Q: The target is the phosphonate C-P lyase system protein PhnH: MRDDTLSGGFANPSVDAAHAFRAALSALSRPGHMETLAGAHAPAPVSPAAAALLLTLCDAETPIYLAPSHDTPAIRDWIAFHTGAPITPPETAHFALGRWPDLPGLEDFPTGTADYPDRSTTIIVELDRLTAEGARLTGPGIETEAHLSLPAIAPFRANRALFPLGLDFYFTCGASLAGLPRSTNVEDA

The starting minibinder is: EEESRRHFLHRMNPEEAKKFIKELIDAVKEFREIAKNYDWSPDLKQKAKKWLKILLNRVKEKE

The predicted pose of the binder on its target:
């Protein structure tokens, strides 16, 4: 019997990864806009959208931090098998994955440096609900304003205050995906 | 298995290769268009370039 840990992530890895890459860029380019990433298979509780992001964006040179919500032997093995990415503490993470309450404080993650602002963690936050409602978003990639069901306001406002440094986020729920780059202003609705 | 992971990227038939190339070209075009029309931060442009390199390296893994 094959299990999802060993057999697959994407049904057609190269084509599916190209689709996922396009969706990942679009989500960060248009904060608050919903994308759909289905078709990836990973051990629970990894969502299909989160699985697609990891399969597409991670390799042996992109260490991943797993919050307690997602730090299981099955998920570790799946990541190693499909991406080769090592598991790491937050301070050296290129990607982080977890549910919001289980992620460490955002200050634990690198936010980039003046010379290399791209050396910041991309955090994948798994949510129970992801909708275009709630927090008010403005900034690059947003015509007037957008809305997103963020799990908090204050941490994301604080992240924007670090600009041009800061963290970039993906929010996932099932096959749904939205992005929040460090350049986005976040306010209460 | 390890062998399955490595061979997924190198087992594209001609139709799959065409689709992959088209999707990648379309993604790069969309990225460039958005970057020209919005004040997209330089750091996000650099992250996107790194992610594209990772994707391309998977295709070239056995060359």
């Amino acid at each position: 019997m094959r299990d999802d840990t060993l057999s697959g992530g994407f049904a057609n890895p190269s084509v599916d990864a190209a689709h996922a890459f396009r969706a990942a860029l679009s989500a960060l380019s248009r904060p608050g806009h919903m994308e759909t990433l289905a078709g990836a298979h990973a051990p629970a509780p990894v969502s299909p959208a989160a699985a697609a992001l990891l399969l597409t964006l991670c390799d042996a040179e992109t260490p991943i931090y797993l919050a307690p919500s997602h730090d299981t032997p099955a998920i570790r093995d799946w990541i190693a098998f499909h991406t080769g990415a090592p598991i790491t503490p937050p301070e050296t993470a290129h990607f982080a994955l977890g549910r919001w309450p289980d992620l460490p404080g955002l200050e634990d993650f690198p936010t980039g440096t003046a010379d290399y602002p791209d050396r910041s963690t991309t955090i994948i936050v798994e949510l129970d609900r992801l909708t275009a409602e709630g927090a008010r978003l403005t900034g690059p990639g947003i015509e007037t304003e957008a809305h997103l069901s963020l799990p908090a306001i204050a941490p994301f406002r604080a992240n924007r205050a670090l600009f041009p440094l800061g963290l970039d986020f993906y929010f996932t729920c099932g096959a749904s995906l939205a992005g929040l780059p460090r350049s986005t202003n976040v306010e209460d609705a | 298995e390890e062998e399955s992971r490595r061979h997924f990227l190198h087992r594209m038939n001609p139709e799959e290769a065409k689709k992959f190339i088209k999707e990648l070209i379309d993604a790069v075009k969309e990225f460039r268009e958005i970057a020209k029309n919005y004040d997209w931060s330089p750091d996000l442009k650099q992250k996107a370039k790194k992610w594209l390199k990772i994707l391309l390296n998977r295709v070239k893994e056995k060359e």

A: All structures and binding outcomes here are computational estimates, and none has been measured.

Q: Do L9Y and W51V together disrupt the binder's association with the target?

A: Yes, association is predicted to suffer. The binder's W51, in helix 3, nestles against target F21, L28, L57, F95 and Y170, while its L9 has no lasting contact. The variant cannot be placed reliably. Valine may be too small for that hydrophobic pocket, though either swap could contribute. The start remains the working design.

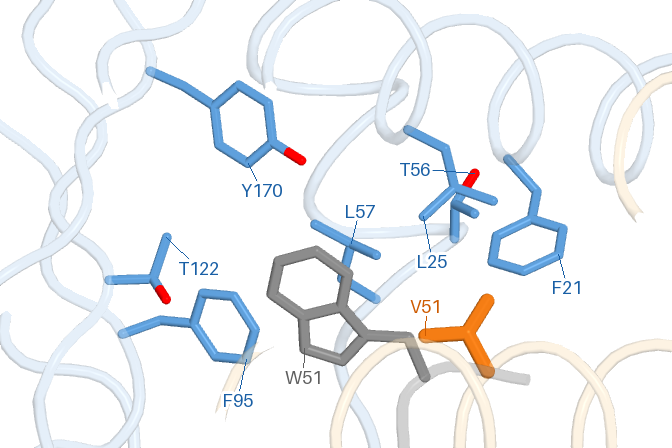
W51V near target F21, L57 and F95, with the old side chain gray, the new one orange and target residues blue. Only one of the repeated predictions is pictured each time, with dashes for its possible hydrogen bonds; some don't hold up in repeat predictions, and the text doesn't count them.

Q: Would E1M with W51D be expected to raise or lower binding?

A: Lower it, by prediction, so neither stays. The binder's terminal E1 makes no regular contact, and again no convincing pose emerges. Putting a charged aspartate in the tryptophan's greasy pocket is the likelier problem.

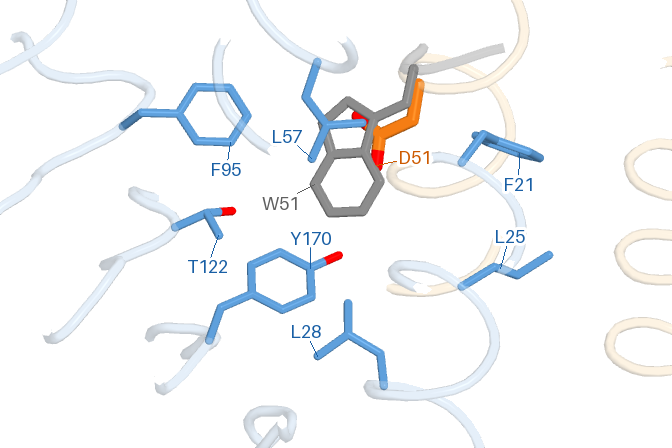
W51D near target F21, L28 and L57.

Q: Up, down or flat: binding after R6N?

A: Flat, by prediction. Neither arginine nor asparagine in this early binder loop holds on to the target. Binder E16 loses its hydrogen bond to target N12 at no apparent cost. The working design is unchanged.

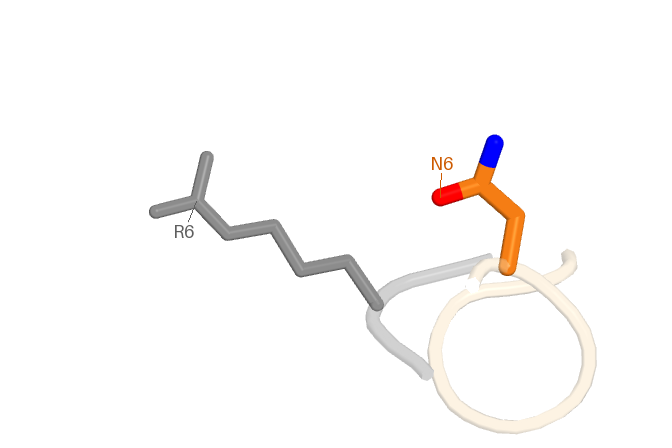
R6N, with the old binder laid onto the new pose and no target residue close enough to draw.

Q: Is binding preserved, improved or reduced following A27Y, E30Q and R58L?

A: Greatly reduced in the model. In binder helix 2, A27 sits against target F21 and R22, and E30 forms salt bridges with target R22 and R30. In helix 3, R58 hydrogen-bonds to the target backbone at L55 and C58. The variant has no dependable pose. Crowding by tyrosine or lost polar contacts could explain that, and all the swaps are dropped.

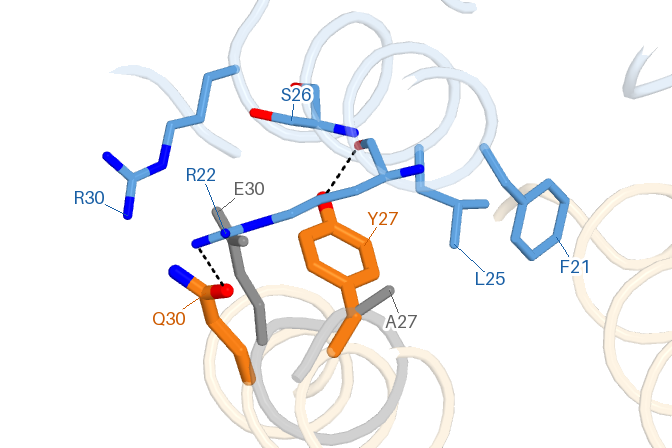
A27Y and E30Q near target F21, R22 and R30.

Q: Is V28Y with K47R worth synthesizing for tighter predicted binding?

A: Yes, predicted binding is far better, and this becomes the working design. In binder helix 3, R47 keeps lysine's salt bridge to target D168 and hydrogen bonds to S120 and T122, and adds one to the D118 backbone. Arginine's broad charged tip may suit this cluster of acceptors. In helix 2, Y28 grazes target F21 and L25, where valine had no steady contact. Binder W51 also gains target L25. This round cannot divide the credit.

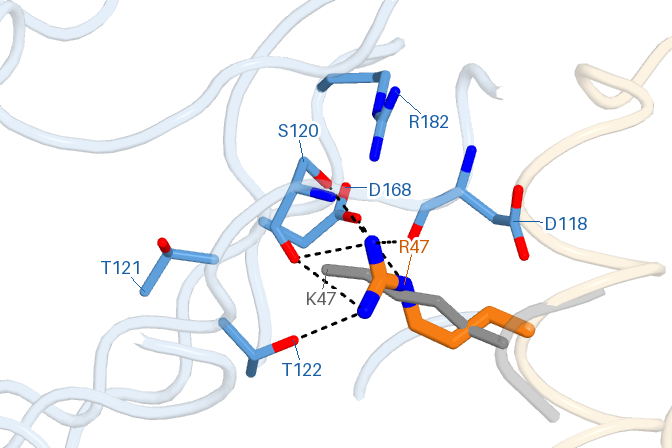
K47R near target D118, S120, T122 and D168.

Q: Do R5P and W51F disrupt association?

A: Yes, severely in the prediction, so both are discarded. The binder's F51 only brushes target T56, giving up the pocket tryptophan filled, and P5 loses arginine's faint touch on target F81. Leaving the pocket seems the larger loss, although proline could also reshape the loop.

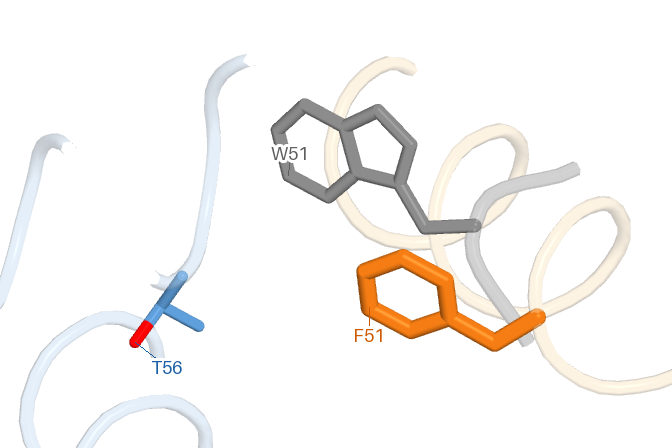
W51F near target T56, with the old binder laid onto the new pose.

Q: Is L55I predicted to raise or lower binding?

A: Lower it, most likely. The binder's L55, in helix 3, rests on target F21 and T56, but isoleucine keeps only F21. Binder R58 also loses its hydrogen bond to the backbone of the target's own L55. Branching nearer the backbone seems to fit less well, so leucine stays.

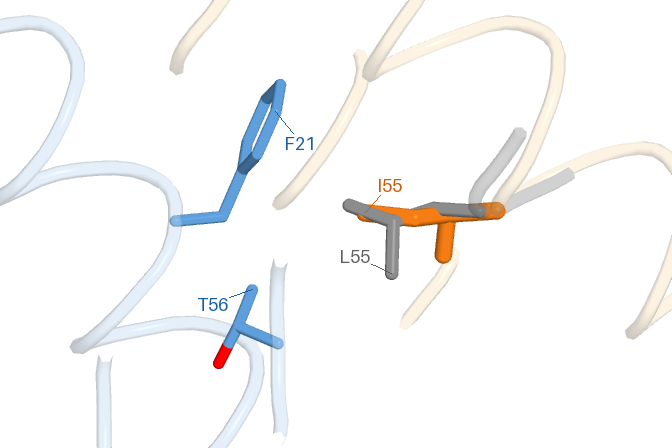
L55I near target F21 and T56.

Q: Up, down or flat after D26Y, Y38N and L55R?

A: Far down, as modelled, and none is kept. Binder D26 only skims target R22, but the loop residue Y38 lies on target P140 and G141, and L55 on F21 and T56. No trustworthy pose remains. Removing a ring and charging a hydrophobic contact are both plausible causes.

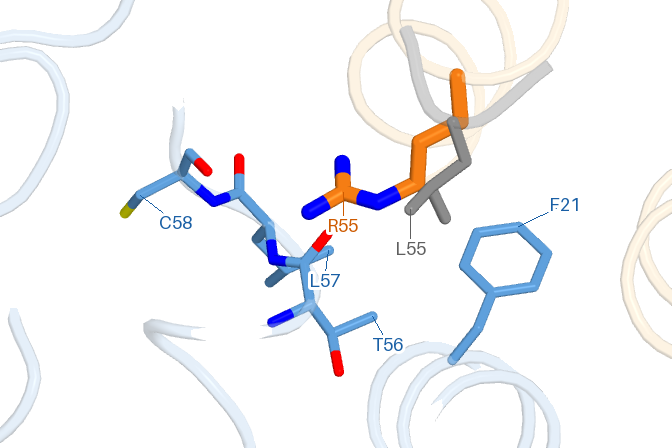
L55R near target F21 and T56, with the variant laid onto the earlier design's pose.

Q: Do F8P, D26E and L52F preserve, improve or reduce binding?

A: They are expected to reduce it, so the working design stands. In binder helix 1, F8 contacts target F10, P13 and L55. Proline loses P13 and may distort the helix. The other swaps change little locally: E26 still skims target R22, and F52 meets target F21 as leucine does.

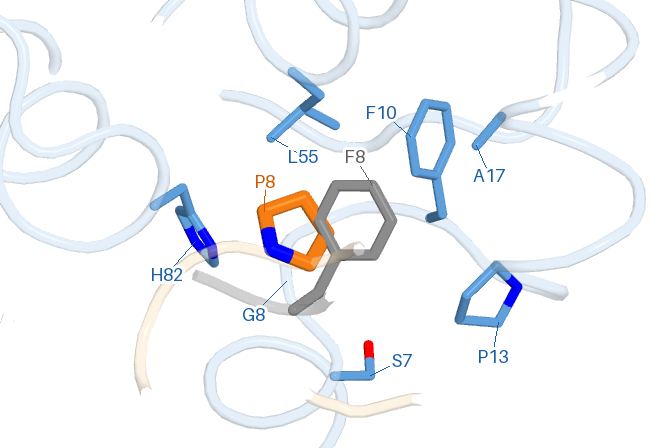
F8P near target F10, P13 and L55.

Q: Is I54K worth making?

A: Likely yes: predicted binding improves, and the swap joins the working design. In binder helix 3, isoleucine hardly reaches target D59, whereas lysine forms salt bridges with D59 and E61. Matching this acidic loop apparently outweighs the hydrogen bonds binder R58 loses to the target backbone.

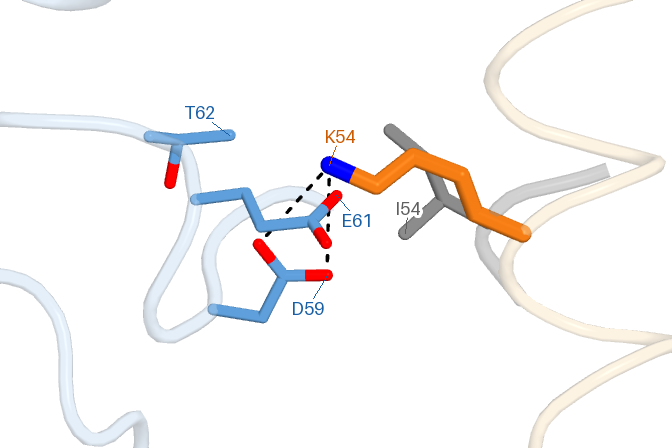
I54K near target D59 and E61.

Q: Do W40V, W51V and R58I disrupt association?

A: Yes, the predicted loss is large, and they are set aside. The binder's loop residue W40 covers target S29, P140 and G141, W51 meets L25, L28 and L57, and R58 pairs with D59. The variant finds no credible pose, perhaps because it sheds so much packing surface along with a salt bridge.

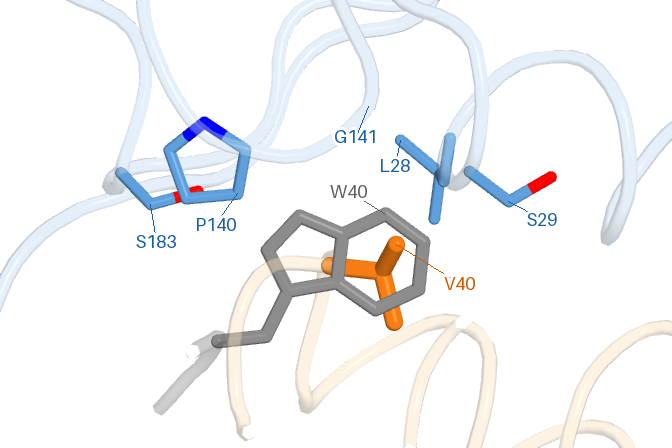
W40V near target S29, P140 and G141, with the variant laid onto the earlier design's pose.

Q: Would R47Y be expected to raise or lower binding?

A: Lower it sharply, as modelled. This swap alone leaves the binder without a reliable pose. Tyrosine cannot form the salt bridge to target D168 and probably cannot reproduce the hydrogen bonds to D118, S120 and T122. Arginine stays, despite the like charge of target R182 nearby.

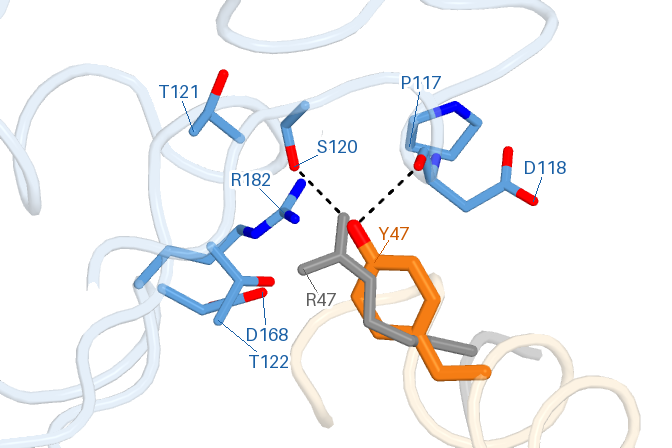
R47Y near target S120, T122, D168 and R182.

Q: Up, down or flat with R6N, H7S and L52F?

A: Up, by prediction, and all enter the working design. Binder H7 only grazes target H82, while S7 packs against it and hydrogen-bonds to it, including backbone to backbone. Serine's small size may allow that approach. Binder N6 trades arginine's packing on target F81 for a hydrogen bond to the target's L55 backbone, and F52 retains target F21. R6N alone was neutral earlier and L52F appeared in a variant predicted to be weaker, which points toward H7S without isolating it.

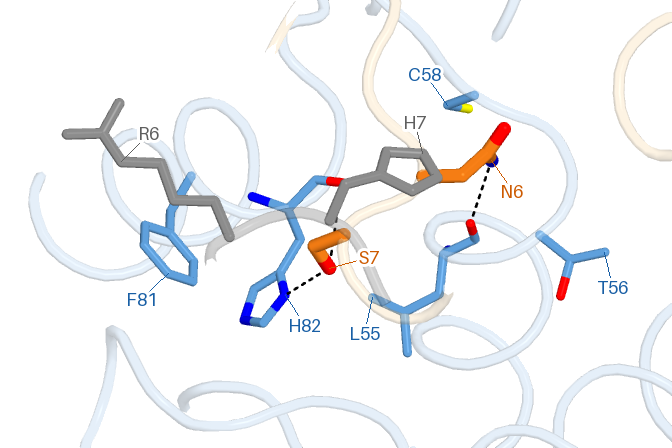
H7S and R6N near target L55, F81 and H82.

Q: Is binding preserved, improved or reduced by F8W and L44K?

A: Reduced, in the model, so neither is kept. Binder W8 retains target F10, A17 and L55, adding P13 and a hydrogen bond to the L55 backbone. In binder helix 3, K44 replaces leucine's packing on target L28 with a hydrogen bond to its backbone and contact with P181. These gains do not explain the decline. Placing a charge beside L28 may be costly.

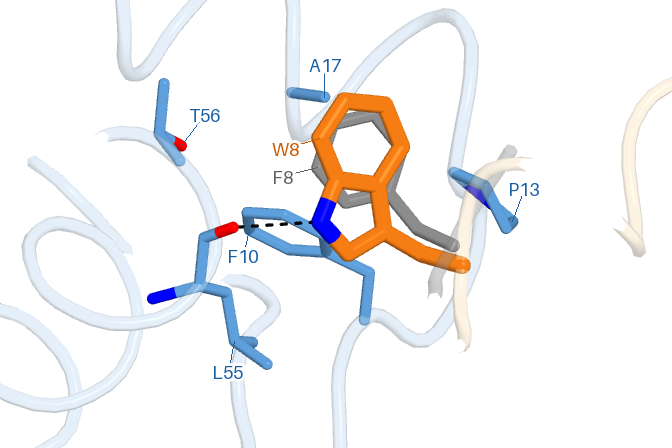
F8W near target F10, P13, A17 and L55.

Q: Is F31A with W51F worth synthesizing?

A: No, it is predicted to bind far worse, and both are dropped. In binder helix 2, F31 spans target L25 and S29, but alanine keeps only L25. Binder F51 reaches target F21 and holds L57, yet loses L25, L28 and F95. Both smaller side chains likely leave this surface underfilled.

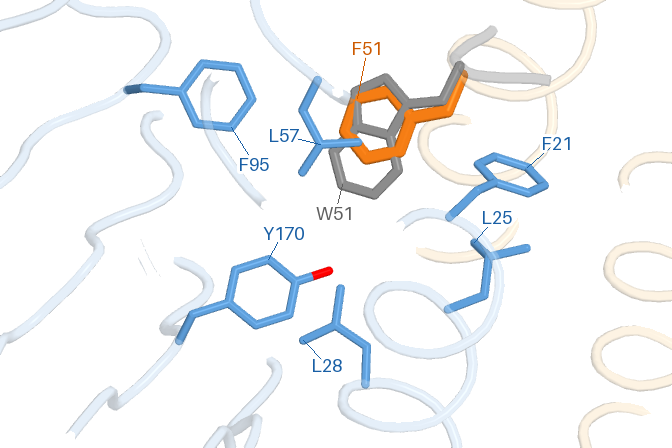
W51F near target F21, L25, L28, L57 and F95.

Q: Which design comes out best?

A: The one carrying R6N, H7S, V28Y, K47R, L52F and I54K, predicted to bind far better than the start: EEESRNSFLHRMNPEEAKKFIKELIDAYKEFREIAKNYDWSPDLKQRAKKWFKKLLNRVKEKE

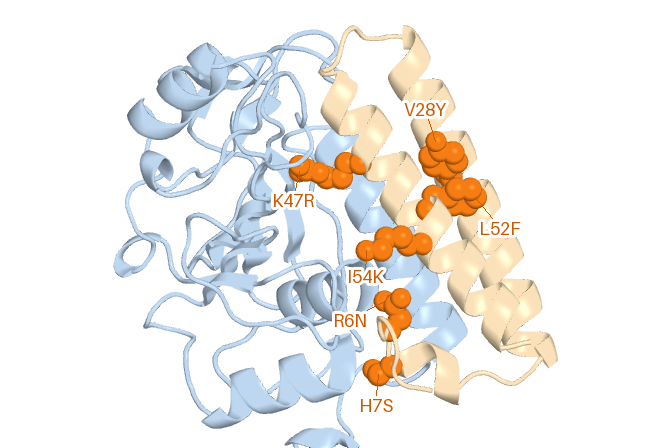
The final complex, with the target pale blue, the binder pale orange and side chains that differ from the start as orange spheres.

Q: What does this target want from a binder?

A: The predictions favor hydrophobic packing flanked by matched charges. Binder W51 fills the pocket around target L25, L28, L57 and F95. Every variant replacing it fares worse, though each carries other swaps too. Large nonpolar or aromatic side chains at binder 8, 31, 38, 40 and 44 extend the packing, and leucine beats isoleucine at 55.

At the edges, the models favor arginine at binder 47 for target D168 and its neighboring acceptors, and lysine at 54 for target D59 and E61. A small polar residue at 7 appears to suit target H82, while binder E23 and E30 pair with target R22. The predictions argue against tyrosine at 47 and, less directly, against shrinking the aromatic contacts, charging the hydrophobic ones or putting proline in helix 1.